# Designing a minibinder for a DUF429 domain-containing protein

How do you grip a surface that mixes charge with grease? Our site, on a DUF429 domain-containing protein from Micrococcales, sets arginines, a lysine and acidic residues among leucines, valines and prolines. A binder has to cover the nonpolar parts without stranding the charges.

The target sequence: MTEPWKAEVFAGVDLAAEPGRTGFARLQRTPQGRVVVEDAGCGLADEELIEMLSGVSKAGIDVPFGWPVGFVDFLADHALEQHSAPMAADVRWRRGMVLRRTDQLVHQWCGLTPLSAAADRIAYPALRWAAVEARLRDRGMDCQRDGTGRVCEAYPAAALKVWQLPFRGYKRDVRLREDVVAGLNGRCAVDWNGYDSVCVASDDALDAVISALVAVEAADGRTRVPTAVEEKDALTEGWIHVPFGMVAV

Our starting minibinder, 64 residues long: RPGDEDMEYPDDIADTFKDDPNINEISFSEFRAAHKKFYEENGLEFDEDLARYTYMYFLLFYTD

Here is the predicted structure of the unmutated complex.
């Protein structure tokens, strides 16, 4: 039996390729339903990440959990010189290679533009996560990429947008981060426990807290989940958990 | 996420073209003009390389 208190402990990670740029947060939900920030900061090596994730019931990780199925299949064929030429090597073909199903759906839902681990440098933290994922599985953790286990993929800007908070520019603007911190208090019942100043000073720490709040929503069944048709892709590619909410048009 | 700052305002710039029946044929020149106009109207510095980078994602997400 897991300890009852662990079921109310959550983590969030703003994963970077470099440990020194990686945001982290740990939250605890009280019996009254408030979410207390127990720790938040920047700087997390892989050993510390694995230990933190082992100590919580669910974590939100801000990184792509996988690559598009079409990309994976094409690369396997390419490596064996068995790949077929597309009818046209155009935008439609490239979309199937570089965008995951969940990337396209987040764009549909929120109007945001997730970066591609197949086409962009976000591949570096995605590779770091892939290595950590393997180590977590070796330790017996359920890391299913659709977010039904102990981890789920978070996208802080999407969460902020559906919560009707500032979702653009806050990474470079302290005043916008102050607005985000204030808004999250009311929107998500956050008790900052003094970590509001850390998150105003550090966008990495702030994104980690937001990612942990996404994990709270996912654990409570309040995020968009794959349909039966989408689930096959989600198991390979990952699935961005977006909280329920209204999106400005 | 690396590069998130580079992908600010994609929906606002794409909104220029939301009702254009020829959205699938928007050239970089047309997109660049909209990108530049949006940035200058909002007091932001226009960057040619950023416009090209943003155009690549515009094609992926906003065209058929």
């Amino acid at each position: 039996m897991t300890e009852p208190w662990k079921a109310e402990v959550f983590a969030g990670v703003d994963l970077a390729a470099e440990p020194g740029r990686t945001g982290f947060a740990r939250l605890q939900r009280t019996p009254q339903g408030r979410v207390v920030v127990e720790d938040a900061g920047c700087g997390l090596a892989d050993e510390e990440l694995i230990e933190m994730l082992s100590g919580v019931s669910k974590a939100g990780i801000d990184v792509p959990f996988g690559w598009p199925v079409g990309f994976v299949d094409f690369l396997a064929d390419h490596a064996l010189e068995q790949h077929s030429a597309p009818m046209a090597a155009d935008v439609r073909w490239r979309r199937g290679m570089v965008l995951r199903r969940t990337d396209q759906l987040v764009h549909q839902w929120c109007g945001l533009t997730p970066l591609s681990a197949a086409a962009d440098r976000i591949a570096y933290p995605a590779l770091r996560w892939a290595a950590v994922e393997a180590r977590l599985r070796d330790r017996g953790m359920d890391c299913q990429r659709d977010g039904t286990g102990r981890v789920c993929e978070a996208y802080p800007a999407a969460a902020l947008k559906v919560w009707q908070l500032p979702f653009r520019g806050y990474k470079r603007d302290v005043r916008l981060r102050e607005d985000v911190v204030a808004g999250l208090n009311g929107r998500c019942a956050v008790d900052w426990n003094g970590y509001d100043s850390v998150c105003v000073a550090s966008d990495d720490a702030l994104d980690a807290v937001i990612s942990a709040l996404v994990a709270v929503e996912a654990a409570d069944g309040r995020t968009r989940v794959p349909t039966a048709v989408e689930e096959k892709d989600a198991l390979t590619e990952g699935w961005i958990h977006v909280p329920f909410g209204m999106v400005a048009v | 996420r690396p590069g998130d700052e580079d992908m600010e305002y994609p929906d606002d710039i794409a909104d220029t073209f939301k009702d254009d029946p020829n959205i699938n044929e928007i050239s970089f020149s047309e997109f660049r003009a909209a990108h530049k106009k949006f940035y200058e109207e909002n007091g932001l510095e226009f960057d040619e390389d950023l416009a090209r980078y943003t155009y690549m994602y515009f094609l992926l997400f906003y065209t058929d």

The binder meets the target through its two ends and its first and third helices. Every structure and outcome here comes from prediction, and none has been measured. We compare each candidate with the working design, the best one so far.

## Leu60Arg

We begin in the binder's third helix, with Leu60Arg. The leucine rests against the target's Arg95, Val98 and Leu99, and its backbone hydrogen-bonds to Arg95.

This mutation is predicted to be severely damaging. The candidate yields no reliable bound structure, but a positive charge plausibly fits poorly between nonpolar side chains and a target arginine.

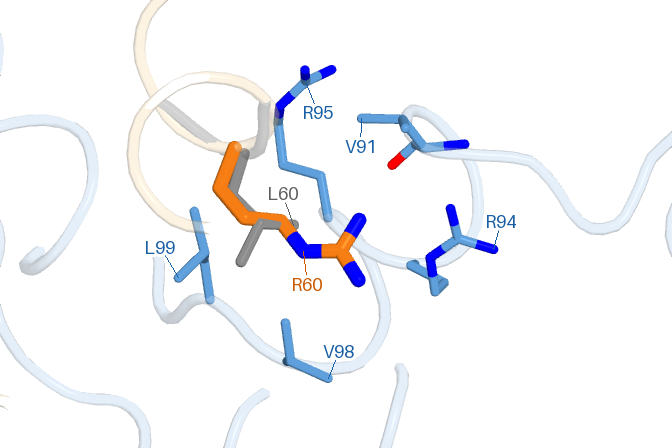
Leu60Arg overlaid on the earlier pose near target Arg95, Val98 and Leu99, with the old side chain gray, the new one orange and the target's residues blue. Throughout, dashed lines are the polar contacts of just the one model drawn; the text goes by what most predictions agree on, which may be fewer bonds.

## Leu60Ala

Leu60Ala trims the same leucine, the partner of target Val98 and Leu99, to a methyl group.

We expect a far weaker binder, and again its placement is uncertain. Alanine adds no charge, so the likely cost is lost nonpolar contact.

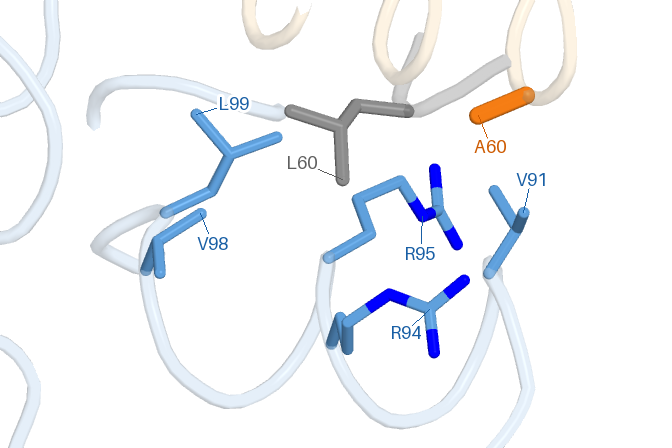
Leu60Ala beside target Arg95, Val98 and Leu99.

## Glu5Asp/Glu8Ala

Over in the first helix, Glu5Asp/Glu8Ala alters two neighbors of target Arg172. Glu5 leans on it, and Glu8 forms a salt bridge with it.

The pair is predicted to be neutral. Asp5 only grazes target Lys171, and Ala8 finds no lasting partner. The bridge seems dispensable, although new contacts from binder Arg1 may compensate. We keep both glutamates.

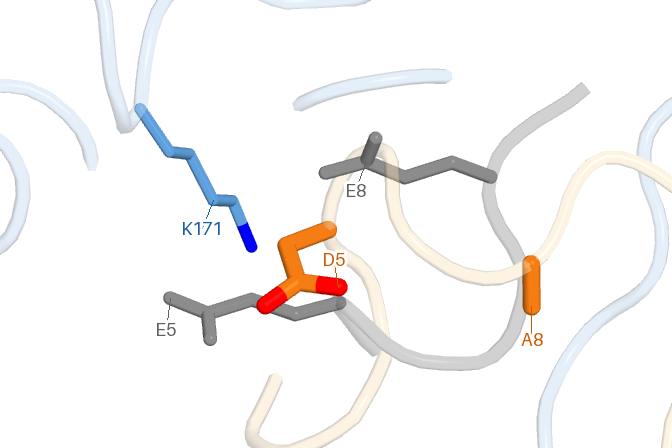
Glu5Asp/Glu8Ala near target Lys171, with the old binder overlaid on the new pose.

## Leu60Phe

Leu60Phe offers target Arg95, Val98 and Leu99 an aromatic ring in place of leucine.

The ring is predicted to destabilize the complex greatly, leaving no trustworthy pose. Taken together, the three replacements suggest that this spot wants leucine's size and shape as well as its nonpolar character.

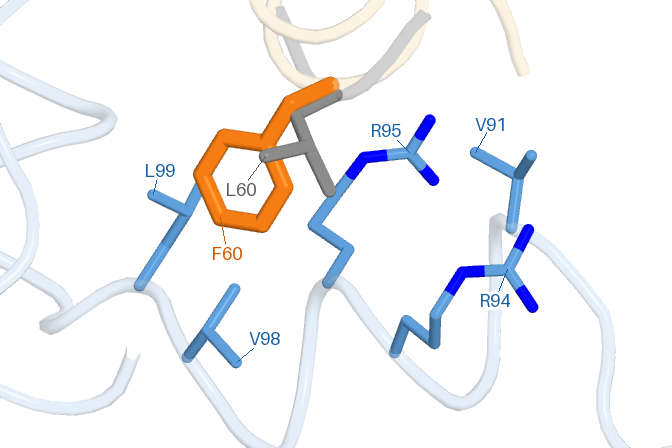
Leu60Phe overlaid on the earlier pose, near target Arg95, Val98 and Leu99.

## Tyr57Asn

Now consider Tyr57Asn. The binder's tyrosine, in the third helix, lies against target Thr113 and Leu115 and hydrogen-bonds to Asp120 and the Ser116 backbone.

The mutation is predicted to be tolerated, with no real change. Yet asparagine merely brushes Thr113. New contacts, from binder Asp15 to target Arg168 and binder Tyr62 to Thr113, may offset the loss. Tyr57 stays.

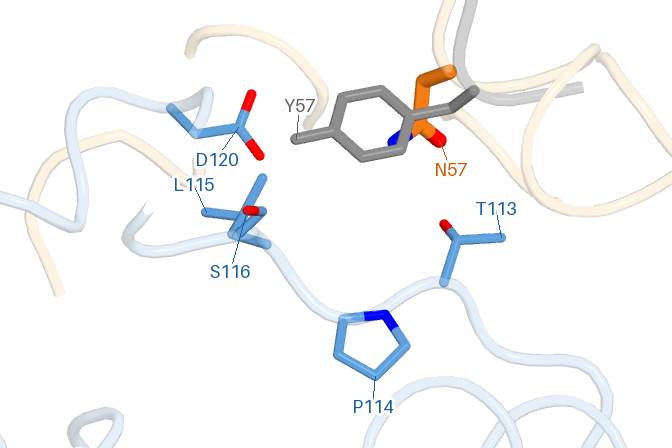
Tyr57Asn among target Thr113, Leu115, Ser116 and Asp120.

## Pro10Phe

Pro10Phe changes a first-helix proline that hardly reaches target Thr113.

The result is predicted to be beneficial. Phenylalanine settles against Thr113, perhaps covering its methyl group. Removing proline also restores a backbone amide hydrogen, which may help the helix. This becomes our working design.

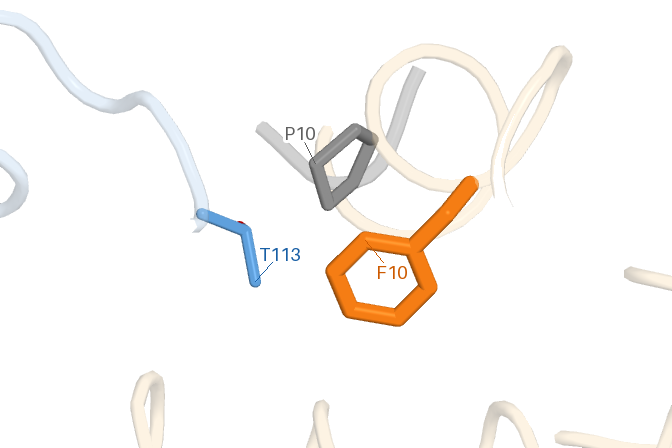
Pro10Phe next to target Thr113.

## Phe10Asn/Tyr53Trp

Phe10Asn/Tyr53Trp replaces that ring beside target Thr113, along with a third-helix tyrosine that touches and hydrogen-bonds to target Asp120.

Together they are predicted to be neutral. Asn10 hydrogen-bonds to Thr113, while Trp53 keeps the Asp120 bond and reaches Leu115. Position 10 may therefore accept polar contact too, though we cannot separate the two effects. Neither mutation is kept.

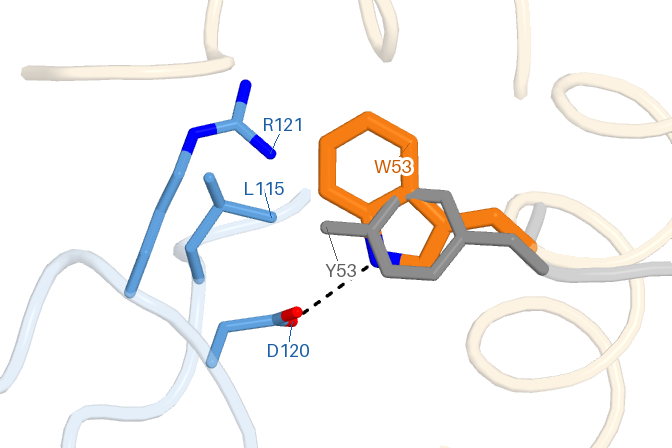
Tyr53Trp with target Leu115, Asp120 and Arg121.

## Asp64Gln

At the binder's C-terminus, Asp64Gln removes a side-chain charge that only skims target Arg95.

We expect neither a stronger nor a weaker binder. Glutamine makes glancing contact with Arg92 and Arg95, so this position probably contributes little. Asp64 remains.

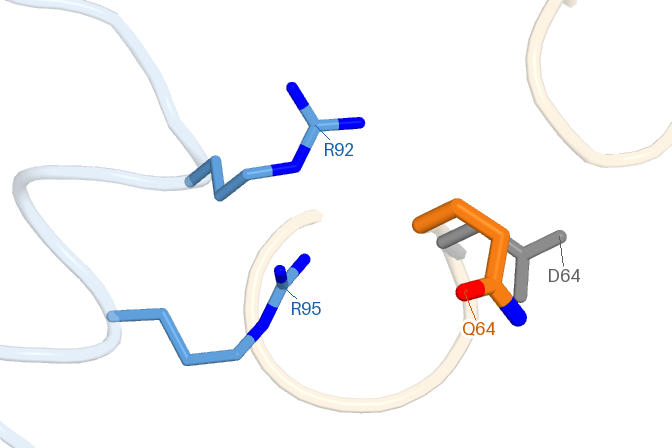
Asp64Gln near target Arg92 and Arg95.

## Met7Glu

Met7Glu puts an acid in the first helix, where the working design's methionine lies against target Thr113.

This is predicted to be deleterious. Glutamate makes only faint contact with Leu115, and binder Pro2 loses touch with target Arg121. Presumably a carboxylate is a poor substitute for a flexible, nonpolar chain here. We keep methionine.

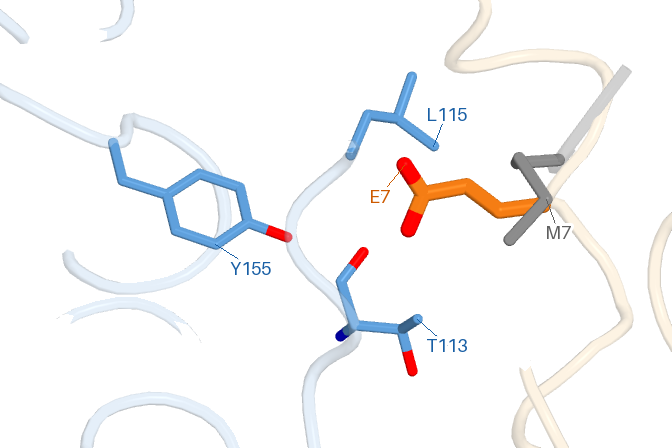
Met7Glu among target Thr113, Leu115 and Tyr155.

## Pro2Trp/Phe61Trp

Pro2Trp/Phe61Trp acts near both ends of the binder. Pro2, in the opening loop, contacts target Arg121, Ile122 and Pro125. Phe61, in the third helix, nestles among Leu99, His107, Thr113 and Pro114.

The combination is predicted to be highly damaging. Trp61 extends to Asp103 and Gln104, but Trp2 scarcely meets Arg121. Binder Arg1, Asp4 and Asp6 lose their salt bridges to target Asp62, Lys171 and Arg121, respectively, despite new contacts nearby. Bulk may be displacing the N-terminus, though either tryptophan could be responsible.

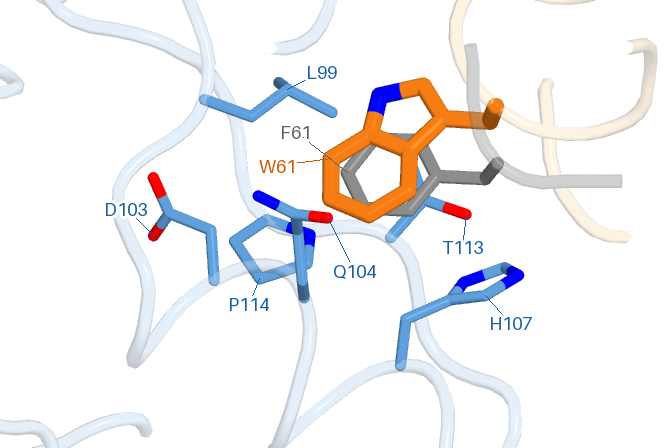
Phe61Trp amid target Leu99, Asp103, Gln104, His107, Thr113 and Pro114.

## Asp15Ser

Asp15Ser changes a first-helix acid at the fringe of target Arg168.

The prediction is neutral. Serine makes no persistent contact, while binder Glu8 and Asp11 pick up a little more. Position 15 looks peripheral, and we leave it as aspartate.

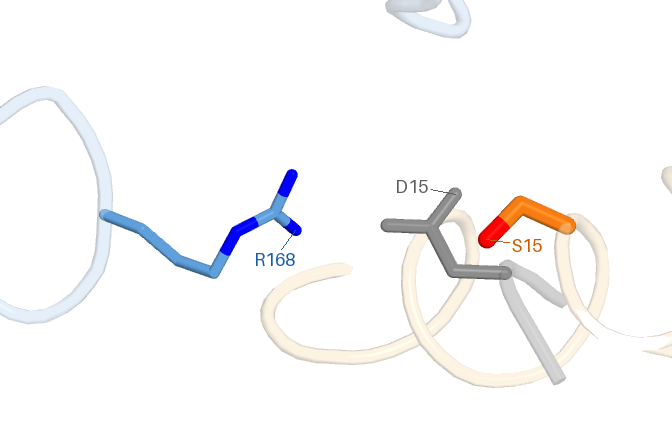
Asp15Ser near target Arg168.

## Pro2Ser/Phe61Tyr

Pro2Ser/Phe61Tyr revisits the proline beside target Arg121, Ile122 and Pro125, and the ring enclosed by Leu99, His107, Thr113 and Pro114.

These mutations are predicted to stabilize the complex. Tyr61 retains the ring's neighbors, adds Asp103, and hydrogen-bonds to His107 and the Pro114 backbone. Ser2 touches the target only lightly, while binder Arg1 gains Tyr155, though it also nears the like-charged Arg100. The added hydroxyl at position 61 could explain the gain, but so could a more flexible N-terminus. Both join the working design.

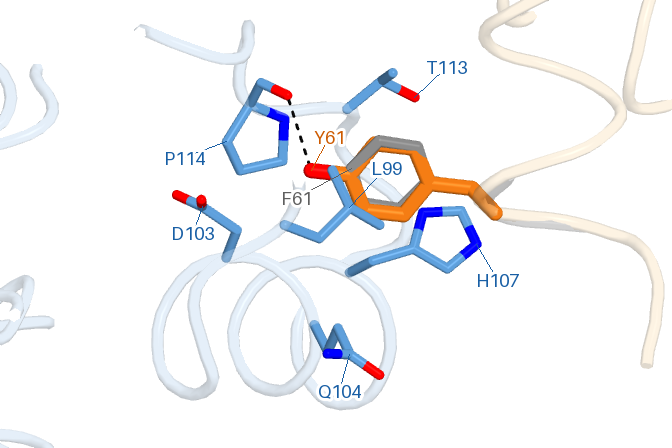
Phe61Tyr amid target Leu99, Asp103, His107, Thr113 and Pro114.

## Tyr53Arg

Tyr53Arg puts a positive charge where the binder's tyrosine hydrogen-bonds to target Asp120.

The swap is predicted to be tolerated, without any advantage. Arginine forms a salt bridge with Asp120 but also approaches target Arg121, so attraction and repulsion may cancel. We stay with tyrosine.

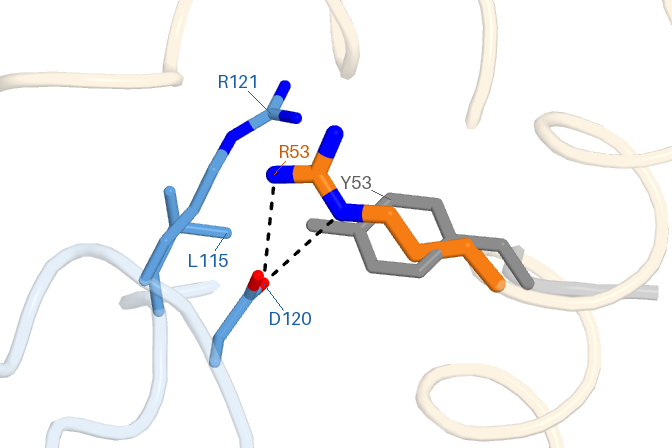
Tyr53Arg beside target Leu115, Asp120 and Arg121.

## Glu8Val

Glu8Val replaces the binder glutamate that lies along target Arg172 and pairs with its charge.

Predicted binding is essentially unchanged. Valine meets Gly169, and binder Glu5 moves against Arg172. As with alanine, the bridge appears optional. The working design keeps Glu8.

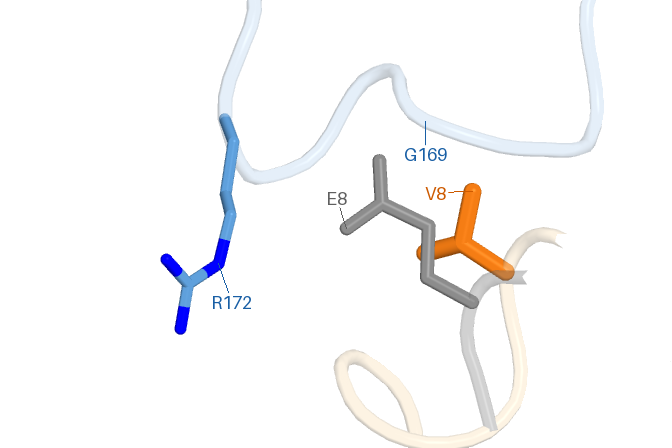
Glu8Val near target Gly169 and Arg172.

## Asp12Leu

Asp12Leu exchanges a first-helix acid, salt-bridged to target Arg168, for a nonpolar side chain.

This candidate is predicted to be advantageous, and we adopt it. Leucine lies against Arg168, and binder Glu8 gains a backbone hydrogen bond to that residue. Arginine has a hydrocarbon stem, and covering it may be worth more than the lost bridge, especially since binder Asp11 still pairs with the charge.

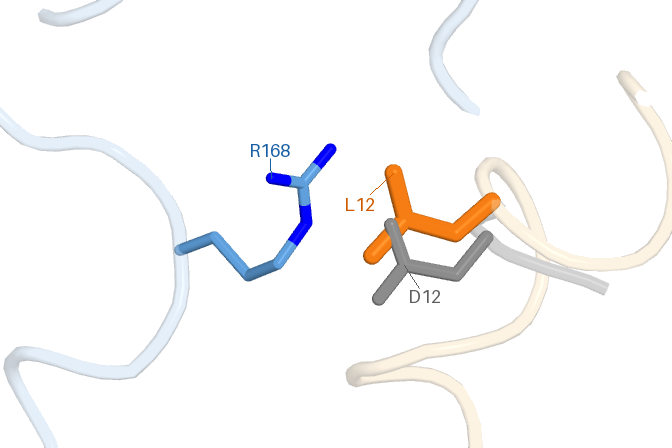
Asp12Leu against target Arg168.

## What this target wants

The best design carries Pro2Ser/Pro10Phe/Asp12Leu/Phe61Tyr. It is expected to be a much stronger binder than the start, and its interface is modelled with confidence.

Its sequence: RSGDEDMEYFDLIADTFKDDPNINEISFSEFRAAHKKFYEENGLEFDEDLARYTYMYFLLYYTD

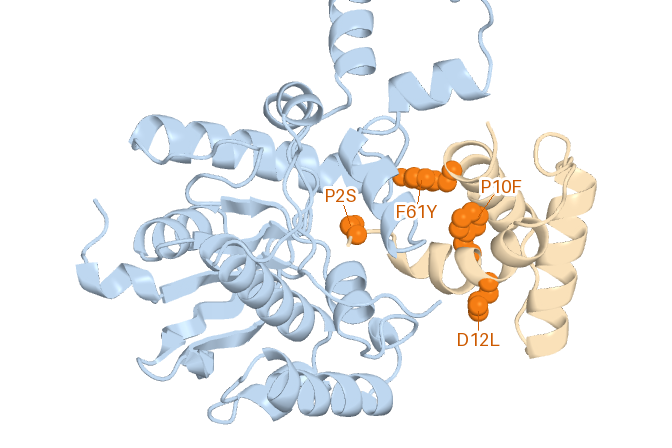
The whole final complex, with the target pale blue, the binder pale orange and the side chains that differ from the start as orange spheres.

In the binder's third helix, the predictions favor leucine at position 60, against target Val98 and Leu99. Next door they favor Tyr61, which reaches the Pro114 backbone, in company with Ser2. Positions 53 and 57 hydrogen-bond to target Asp120 but appear more forgiving.

In the first helix, they favor nonpolar contact: Met7 and Phe10 by target Thr113, and Leu12 along Arg168. Around these, binder Arg1 pairs with target Asp62 and Glu153, Asp4 with Lys171, Asp6 with Arg121 and Asp11 with Arg168, although none of those binder residues was mutated. Positions 5, 8, 15 and 64 show little preference among the residues tried.

The predictions argue against arginine, alanine or phenylalanine at position 60, glutamate at 7, and tryptophans at 2 and 61 together. On this heavily charged surface, they reward well-fitted nonpolar contact more consistently than another salt bridge.